Substitutions in a minibinder against a PSMD12/CSN4-like N-terminal domain

The target was a PSMD12/CSN4-like N-terminal domain-containing protein from Tetrapoda.

Target sequence: MPFQYRQILEKALQLPGPEQLEALKAFVEAMVNENVSLVISRQLLTDFCTHLPSLPDGIAKEIYHFTLEKIQPRVISFEEQVASIRQHLATIYEKEEDWRNAALVLVGIPLETGQKLKRVN

Starting minibinder, 63 residues: HRRRRRRRRRRRRRRIRRQWFLAYQFVRQQLRFIRRGGLSGDDRDQVRVVVQQLVELLQQLAD

All structures were predicted by computer, and every outcome was calculated from the modelled interface rather than measured.

1. The first mutant introduced F21G, R35H and Q52S into the starting design, which served as the parent. In binder helix 1, Phe21 had rested against target Trp99 and Arg35 had hydrogen-bonded to target Gln87; Gln52, in helix 2, had no consistent partner. The substitutions were predicted to destabilize the complex greatly, and the mutant could not be placed reliably on the target. Glycine removes an aromatic contact and tends to loosen helices, which made F21G a plausible cause, though it was not isolated.

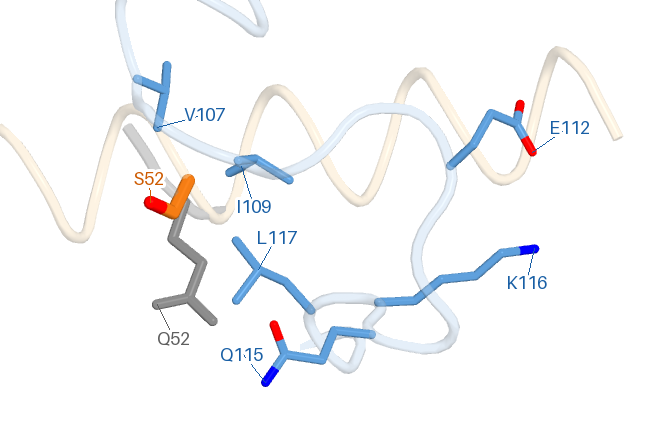
Q52S near target Val107, Ile109, Glu112 and Leu117, with the old side chain gray, the new one orange and target residues blue. Throughout, dashed lines are the polar contacts of just the one model drawn; the text goes by what most predictions agree on, which may be fewer bonds.

2. Y24F and F26S both fell in helix 1. Tyr24 had lain against target Ala90, Glu94, Trp99, Ala102, Ala103 and Leu106, with a hydrogen bond to Glu94, while Phe26 had made no lasting target contact. The prediction was a less stable complex, so the parent was kept. No dependable binding geometry emerged, and contacts could not show which substitution mattered. Replacing a large hydrophobic residue with serine may have disturbed the binder's own fold.

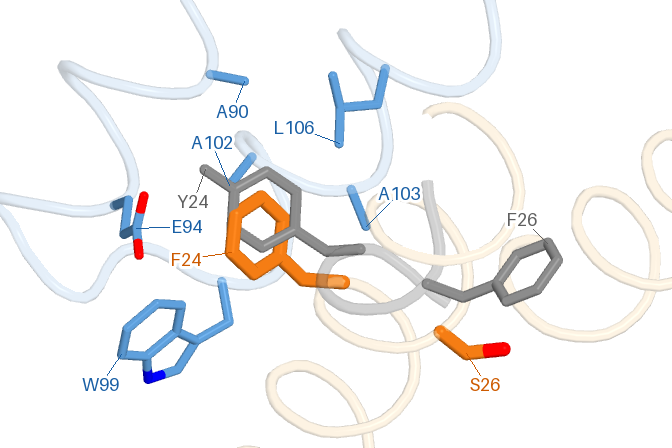
Y24F and F26S, shown with target Ala90, Glu94, Trp99, Ala102, Ala103 and Leu106.

3. F21G was paired with E56V. Phe21 had contacted target Trp99, and Glu56 in helix 2 had no regular partner. This pair was predicted to destabilize the complex and was dropped. The binder's placement was again uncertain. Two unfavorable mutants now shared F21G, suggesting that position 21 needed a side chain, either to cover target Trp99 or to support its own helix.

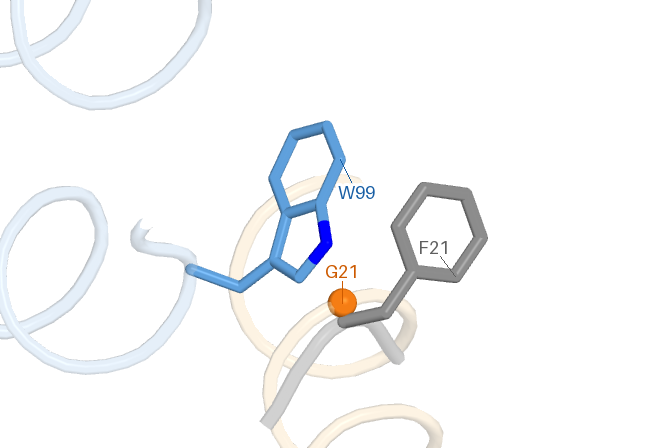
F21G beside target Trp99.

4. R35N and E56N replaced the arginine that had bonded to target Gln87 and the glutamate with no regular partner. Predicted stability was essentially unchanged, and the parent stayed. The binder shifted, with Asn35 only grazing target Gln87 and Asn56 brushing target Ile109. The hydrogen bond from Arg35 therefore appeared dispensable.

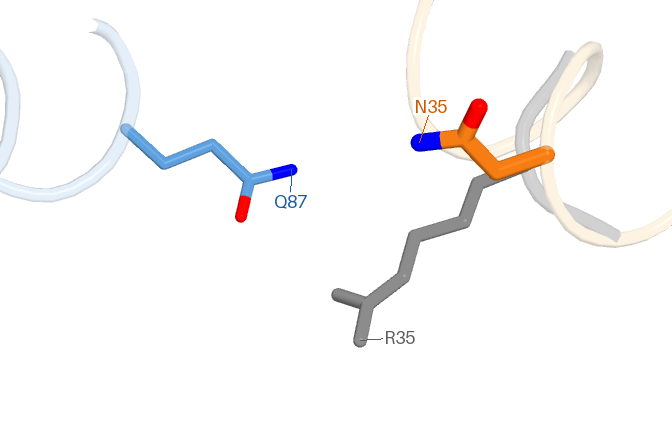
R35N near target Gln87, with the parent overlaid on the mutant's pose.

5. A23L and R35A enlarged one helix 1 side chain and shortened another. Ala23 had lacked a persistent target contact, whereas Arg35 had reached target Gln87. Together they were predicted to stabilize the complex greatly, and this mutant became the parent. The binder settled into a different position, with Leu23 against target Ala103 and Ala35 lightly touching target Gly114, Leu117 and Val120. Binder Trp20, Leu31 and Ile34 gained contacts with target Leu104, Ile109 and Leu111, respectively. Leucine probably extended the nonpolar face, while alanine may have let the target's loop come closer, but their contributions could not be separated.

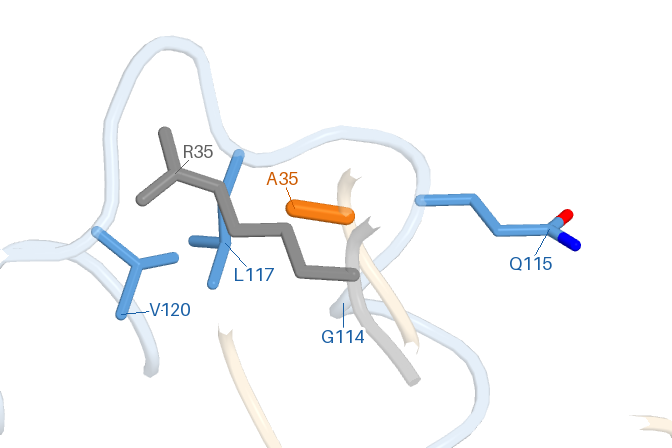
R35A near target Gly114, Gln115, Leu117 and Val120, with the earlier binder overlaid on the mutant's pose.

6. The next substitutions were I34T and R48D. Ile34 had sat against target Leu111 and Gly114, and Arg48 in helix 2 had formed a salt bridge with target Glu112. A large destabilization was predicted, and neither was retained. In the shifted complex, Thr34 had no stable contact and Asp48 lay against target Leu111 without the salt bridge. Binder Val27 also lost target Val107, and binder Val55 lost target Leu104. Threonine was probably too small and polar for the hydrophobic loop patch, and aspartate may have been repelled by target Glu112.

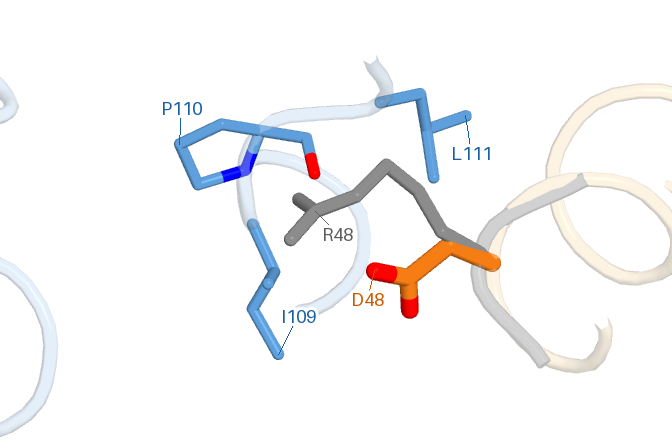
R48D near target Ile109, Pro110 and Leu111, with the parent superimposed on the mutant's pose.

7. Y24F was combined with G41L. Tyr24 had hydrogen-bonded to target Glu94 and nestled among target Trp99, Ala102, Ala103 and Leu106; Gly41 in helix 2 had no consistent partner. The pair was predicted to stabilize the complex, and both were carried forward. Phe24 kept the same neighbors without the hydrogen bond, Leu41 just reached target Glu112, and binder Arg28 gained a contact with target Asn121. The ring thus seemed to matter more than the hydroxyl in this largely nonpolar pocket. Replacing glycine may also have firmed up helix 2, so either substitution could have supplied the gain.

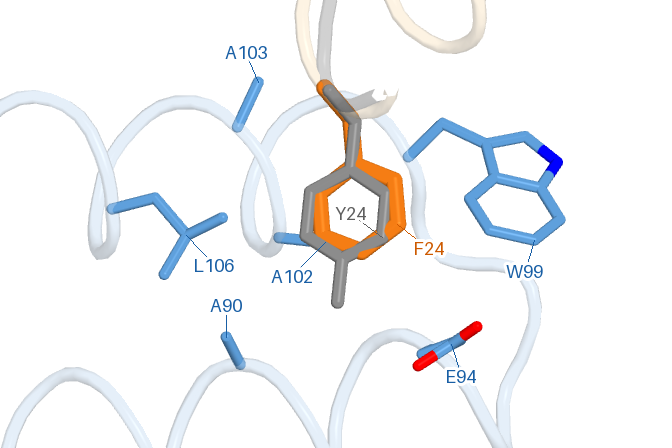
Y24F among target Ala90, Glu94, Trp99, Ala102, Ala103 and Leu106.

8. This mutant carried I34F and Q59E. Ile34 had fitted against target Leu111, Gly114 and Leu117, while Gln59 in helix 2 had skimmed target Arg100 and Leu104. Predicted stability fell sharply, and the parent was kept. Glu59 formed a salt bridge with target Arg100, but Phe34 made no lasting contact. Binder Trp20 lost target Ala103 and Leu104, and binder Arg28 lost target Asn121. Since both threonine and phenylalanine had lost contact with the loop, position 34 appeared to need isoleucine's shape as well as its hydrophobicity.

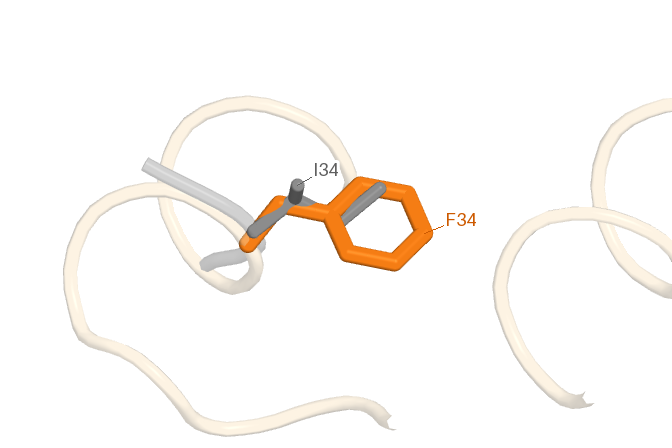
I34F, with the parent overlaid on the mutant's pose and no target residue near enough to draw.

9. F21H, D43Q and V51A were made together. Phe21 had leaned on target Trp99; in helix 2, Val51 had touched target Val107 and Asp43 had no regular partner. The complex was predicted to be more stable, making this mutant the parent. His21 still met target Trp99, Ala51 still met target Val107, and Gln43 remained without a partner, so the contacts did not explain the gain. Unlike glycine, histidine kept a flat ring that presumably suited the tryptophan.

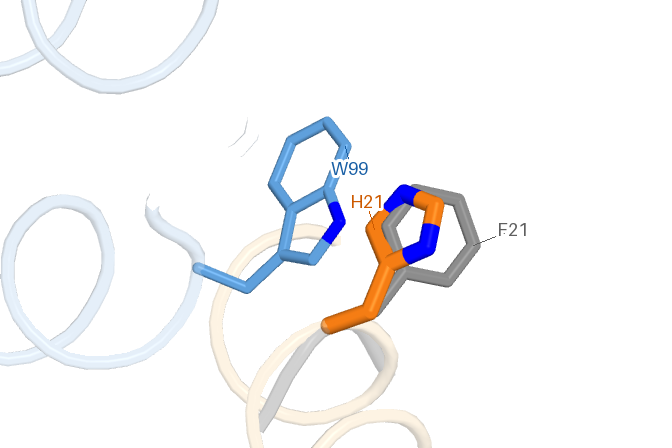
F21H beside target Trp99.

10. F33Y in helix 1, L39A in the connecting loop and Q60E in helix 2 changed residues that had no sustained contact with the target. They were predicted to destabilize the complex severely and were discarded. The mutant had no well-defined binding position from which to read a cause. Phe33 or Leu39 may have helped hold the two binder helices together near the turn.

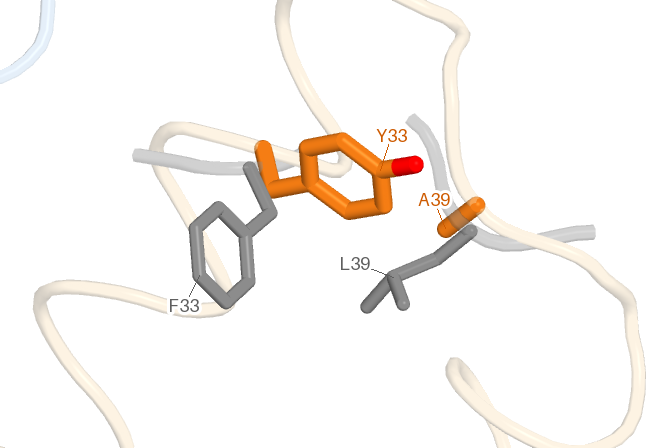
F33Y and L39A, with the mutant laid onto the parent's pose and no target residue within drawing range.

11. The substitutions here were H21R, L31I and R48K. His21 had touched target Trp99, Leu31 had contacted target Leu106, Ile109, Leu111 and Val120, and Arg48 had paired with target Glu112. Little change in stability was predicted, and the parent stood. Arg21 stayed on target Trp99, Ile31 met target Leu106 and Leu117, and Lys48 hydrogen-bonded to the backbone of target Val107 and Ile109. Binder Val27 lost target Val107, while binder Arg32 left target Val120 and Asn121 and came near the like-charged target Arg119. Keeping Trp99 covered, position 31 aliphatic and position 48 positive may have made these rearrangements tolerable.

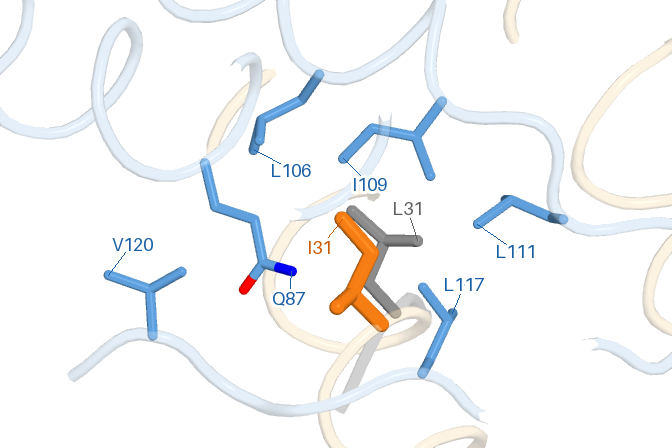
L31I among target Gln87, Leu106, Ile109, Leu111, Leu117 and Val120.

12. R28V, L31K and R44Q followed. Arg28 had formed a salt bridge with target Glu94 and touched target Leu106 and Asn121. Leu31 had sat among target Leu106, Ile109, Leu111 and Val120, and Arg44 in helix 2 had lain along target Leu111. The mutant was predicted to form a much less stable complex and was set aside. The binder moved, leaving Val28 in marginal contact with target Leu106, and Lys31 and Gln44 without steady partners. Binder Arg32 lost target Val120 and Asn121, and binder Ile34 lost target Leu117. A charge facing the hydrophobic cluster was a likely cause, although the missing salt bridge could also have contributed.

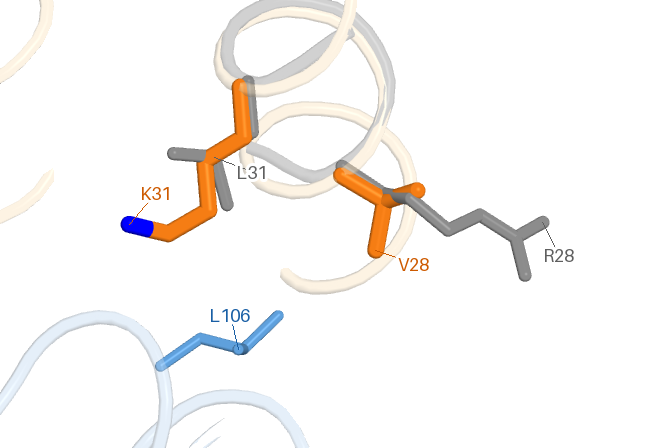
L31K and R28V near target Leu106, with the parent overlaid on the mutant's pose.

13. R48K was next tested with Q59E. Arg48 had been salt-bridged to target Glu112, and Gln59 had brushed target Arg100 and Leu104. The predicted effect was roughly neutral, so neither was adopted. Lys48 only grazed target Leu111, while Glu59 paired with target Arg100. One salt bridge may have compensated for the other, or neither contributed much. The result also pointed to I34F as the likelier source of the loss in mutant 8.

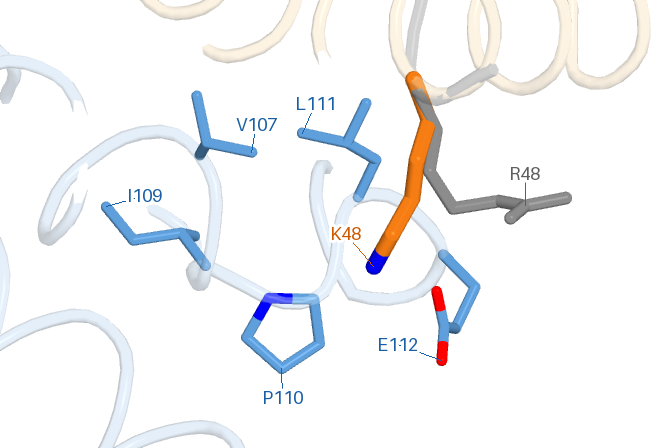
R48K near target Val107, Ile109, Pro110, Leu111 and Glu112.

14. R17A and F24M both altered helix 1. Arg17 had held target Glu97 through a salt bridge and a hydrogen bond to its backbone, and had rested on target Trp99. Phe24 had occupied the pocket formed by target Glu94, Trp99, Ala102, Ala103 and Leu106. Strong destabilization was predicted, and the parent remained. Ala17 lost target Glu97 and scarcely reached Trp99, whereas Met24 kept the pocket contacts. The binder shifted, separating its Arg28, Leu31 and Arg32 from target Leu106, Ile109 and Val120, respectively. Binder Val55 gained target Ile109, and binder Arg48 bonded to the backbone of target Val107 but approached the positive target Arg86. Losing the Arg17 anchor could explain the result, as could exchanging a rigid ring for flexible methionine.

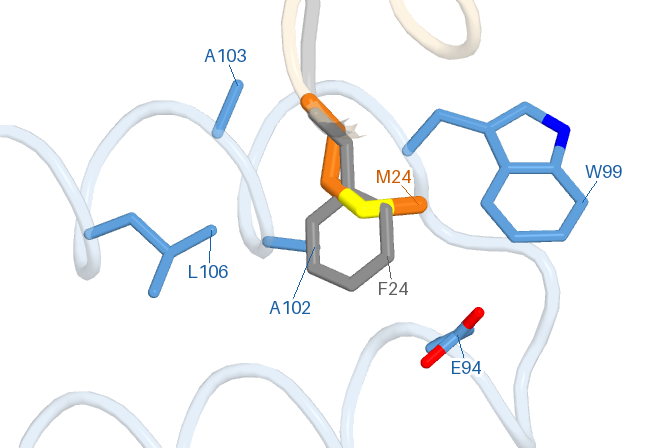
F24M among target Glu94, Trp99, Ala102, Ala103 and Leu106, with the parent superimposed on the mutant's pose.

15. Q25L accompanied R48K. Gln25 in helix 1 had no persistent target contact, and Arg48 had paired with target Glu112. The complex was predicted to be about as stable as before, and the parent was retained. Leu25 found no partner, while Lys48 kept the salt bridge and touched target Leu111. Lysine had now appeared at position 48 in three neutral mutants with differing contacts, suggesting that no single geometry was required there.

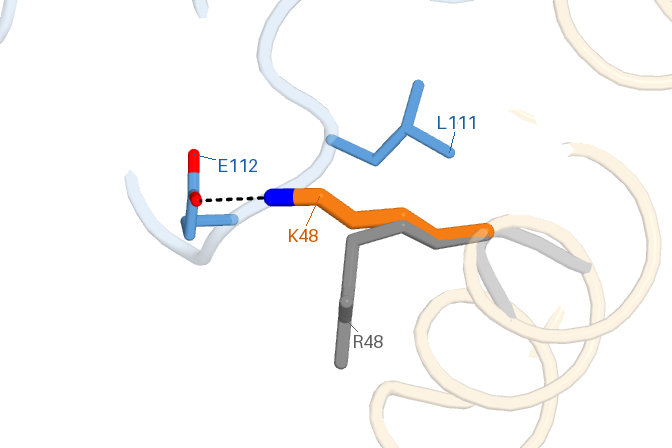
R48K beside target Leu111 and Glu112.

16. F24L, R28Y and R48H were introduced together. Phe24 had filled the pocket beside target Trp99, Arg28 had engaged target Glu94, Leu106 and Asn121, and Arg48 had bridged to target Glu112. This set was predicted to destabilize the complex greatly and was not kept. The model gave no trustworthy arrangement of the two proteins. Removing the pocket's aromatic ring and two positive charges plausibly added up, but no single substitution could be blamed.

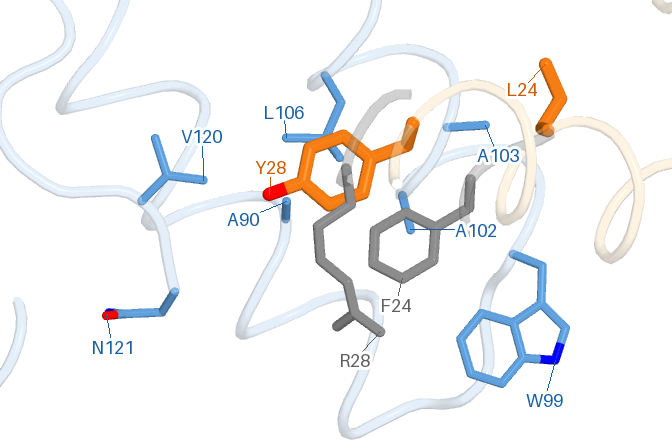
R28Y and F24L near target Trp99, Ala103, Leu106, Val120 and Asn121, with the mutant laid onto the parent's pose.

The best design overall was mutant 9, which carried F21H, A23L, Y24F, R35A, G41L, D43Q and V51A. Its interface was modelled with confidence, and its complex was predicted to be far more stable than that of the starting design.

Final sequence: HRRRRRRRRRRRRRRIRRQWHLLFQFVRQQLRFIARGGLSLDQRDQVRVVAQQLVELLQQLAD

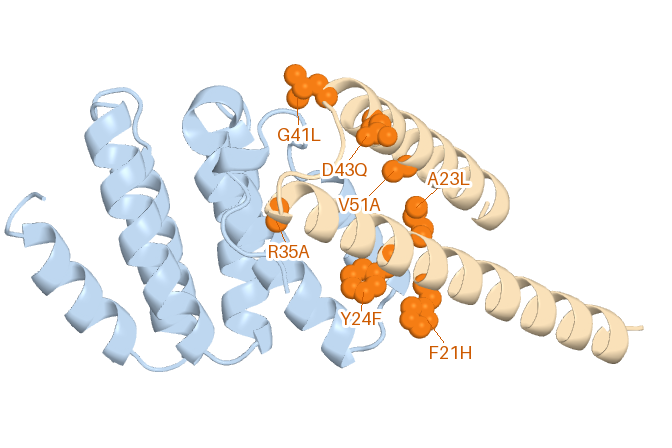
The whole final complex, with the target pale blue, the binder pale orange and side chains that differ from the start as orange spheres.

The predictions favored a continuous nonpolar face on binder helix 1. Trp20, Leu23, Phe24 and Val27 covered the target's helical surface from Trp99 to Val107, with an aromatic ring apparently preferred at position 24. Leu31 and Ile34 extended that face onto the target loop around Ile109, Leu111, Leu117 and Val120, where medium-sized aliphatic side chains fared best. A small residue at position 35, introduced together with Leu23, accompanied the largest predicted gain. From helix 2, Ala51 and Val55 added contacts with target Val107.

Around this core, the predictions favored positive side chains opposite the target's glutamates: binder Arg17 at Glu97, Arg28 at Glu94, and arginine or lysine at position 48 near Glu112. Binder position 21 accepted phenylalanine, histidine or arginine against target Trp99. With the caution that every mutant combined substitutions, the predictions argued against glycine at 21, a charge at 31, a polar or bulky aromatic residue at 34, an acid at 48, and removing Arg17 or Arg28. They also favored care with hydrophobic binder residues outside the interface, such as Phe26, Phe33 and Leu39, which may have supported the fold.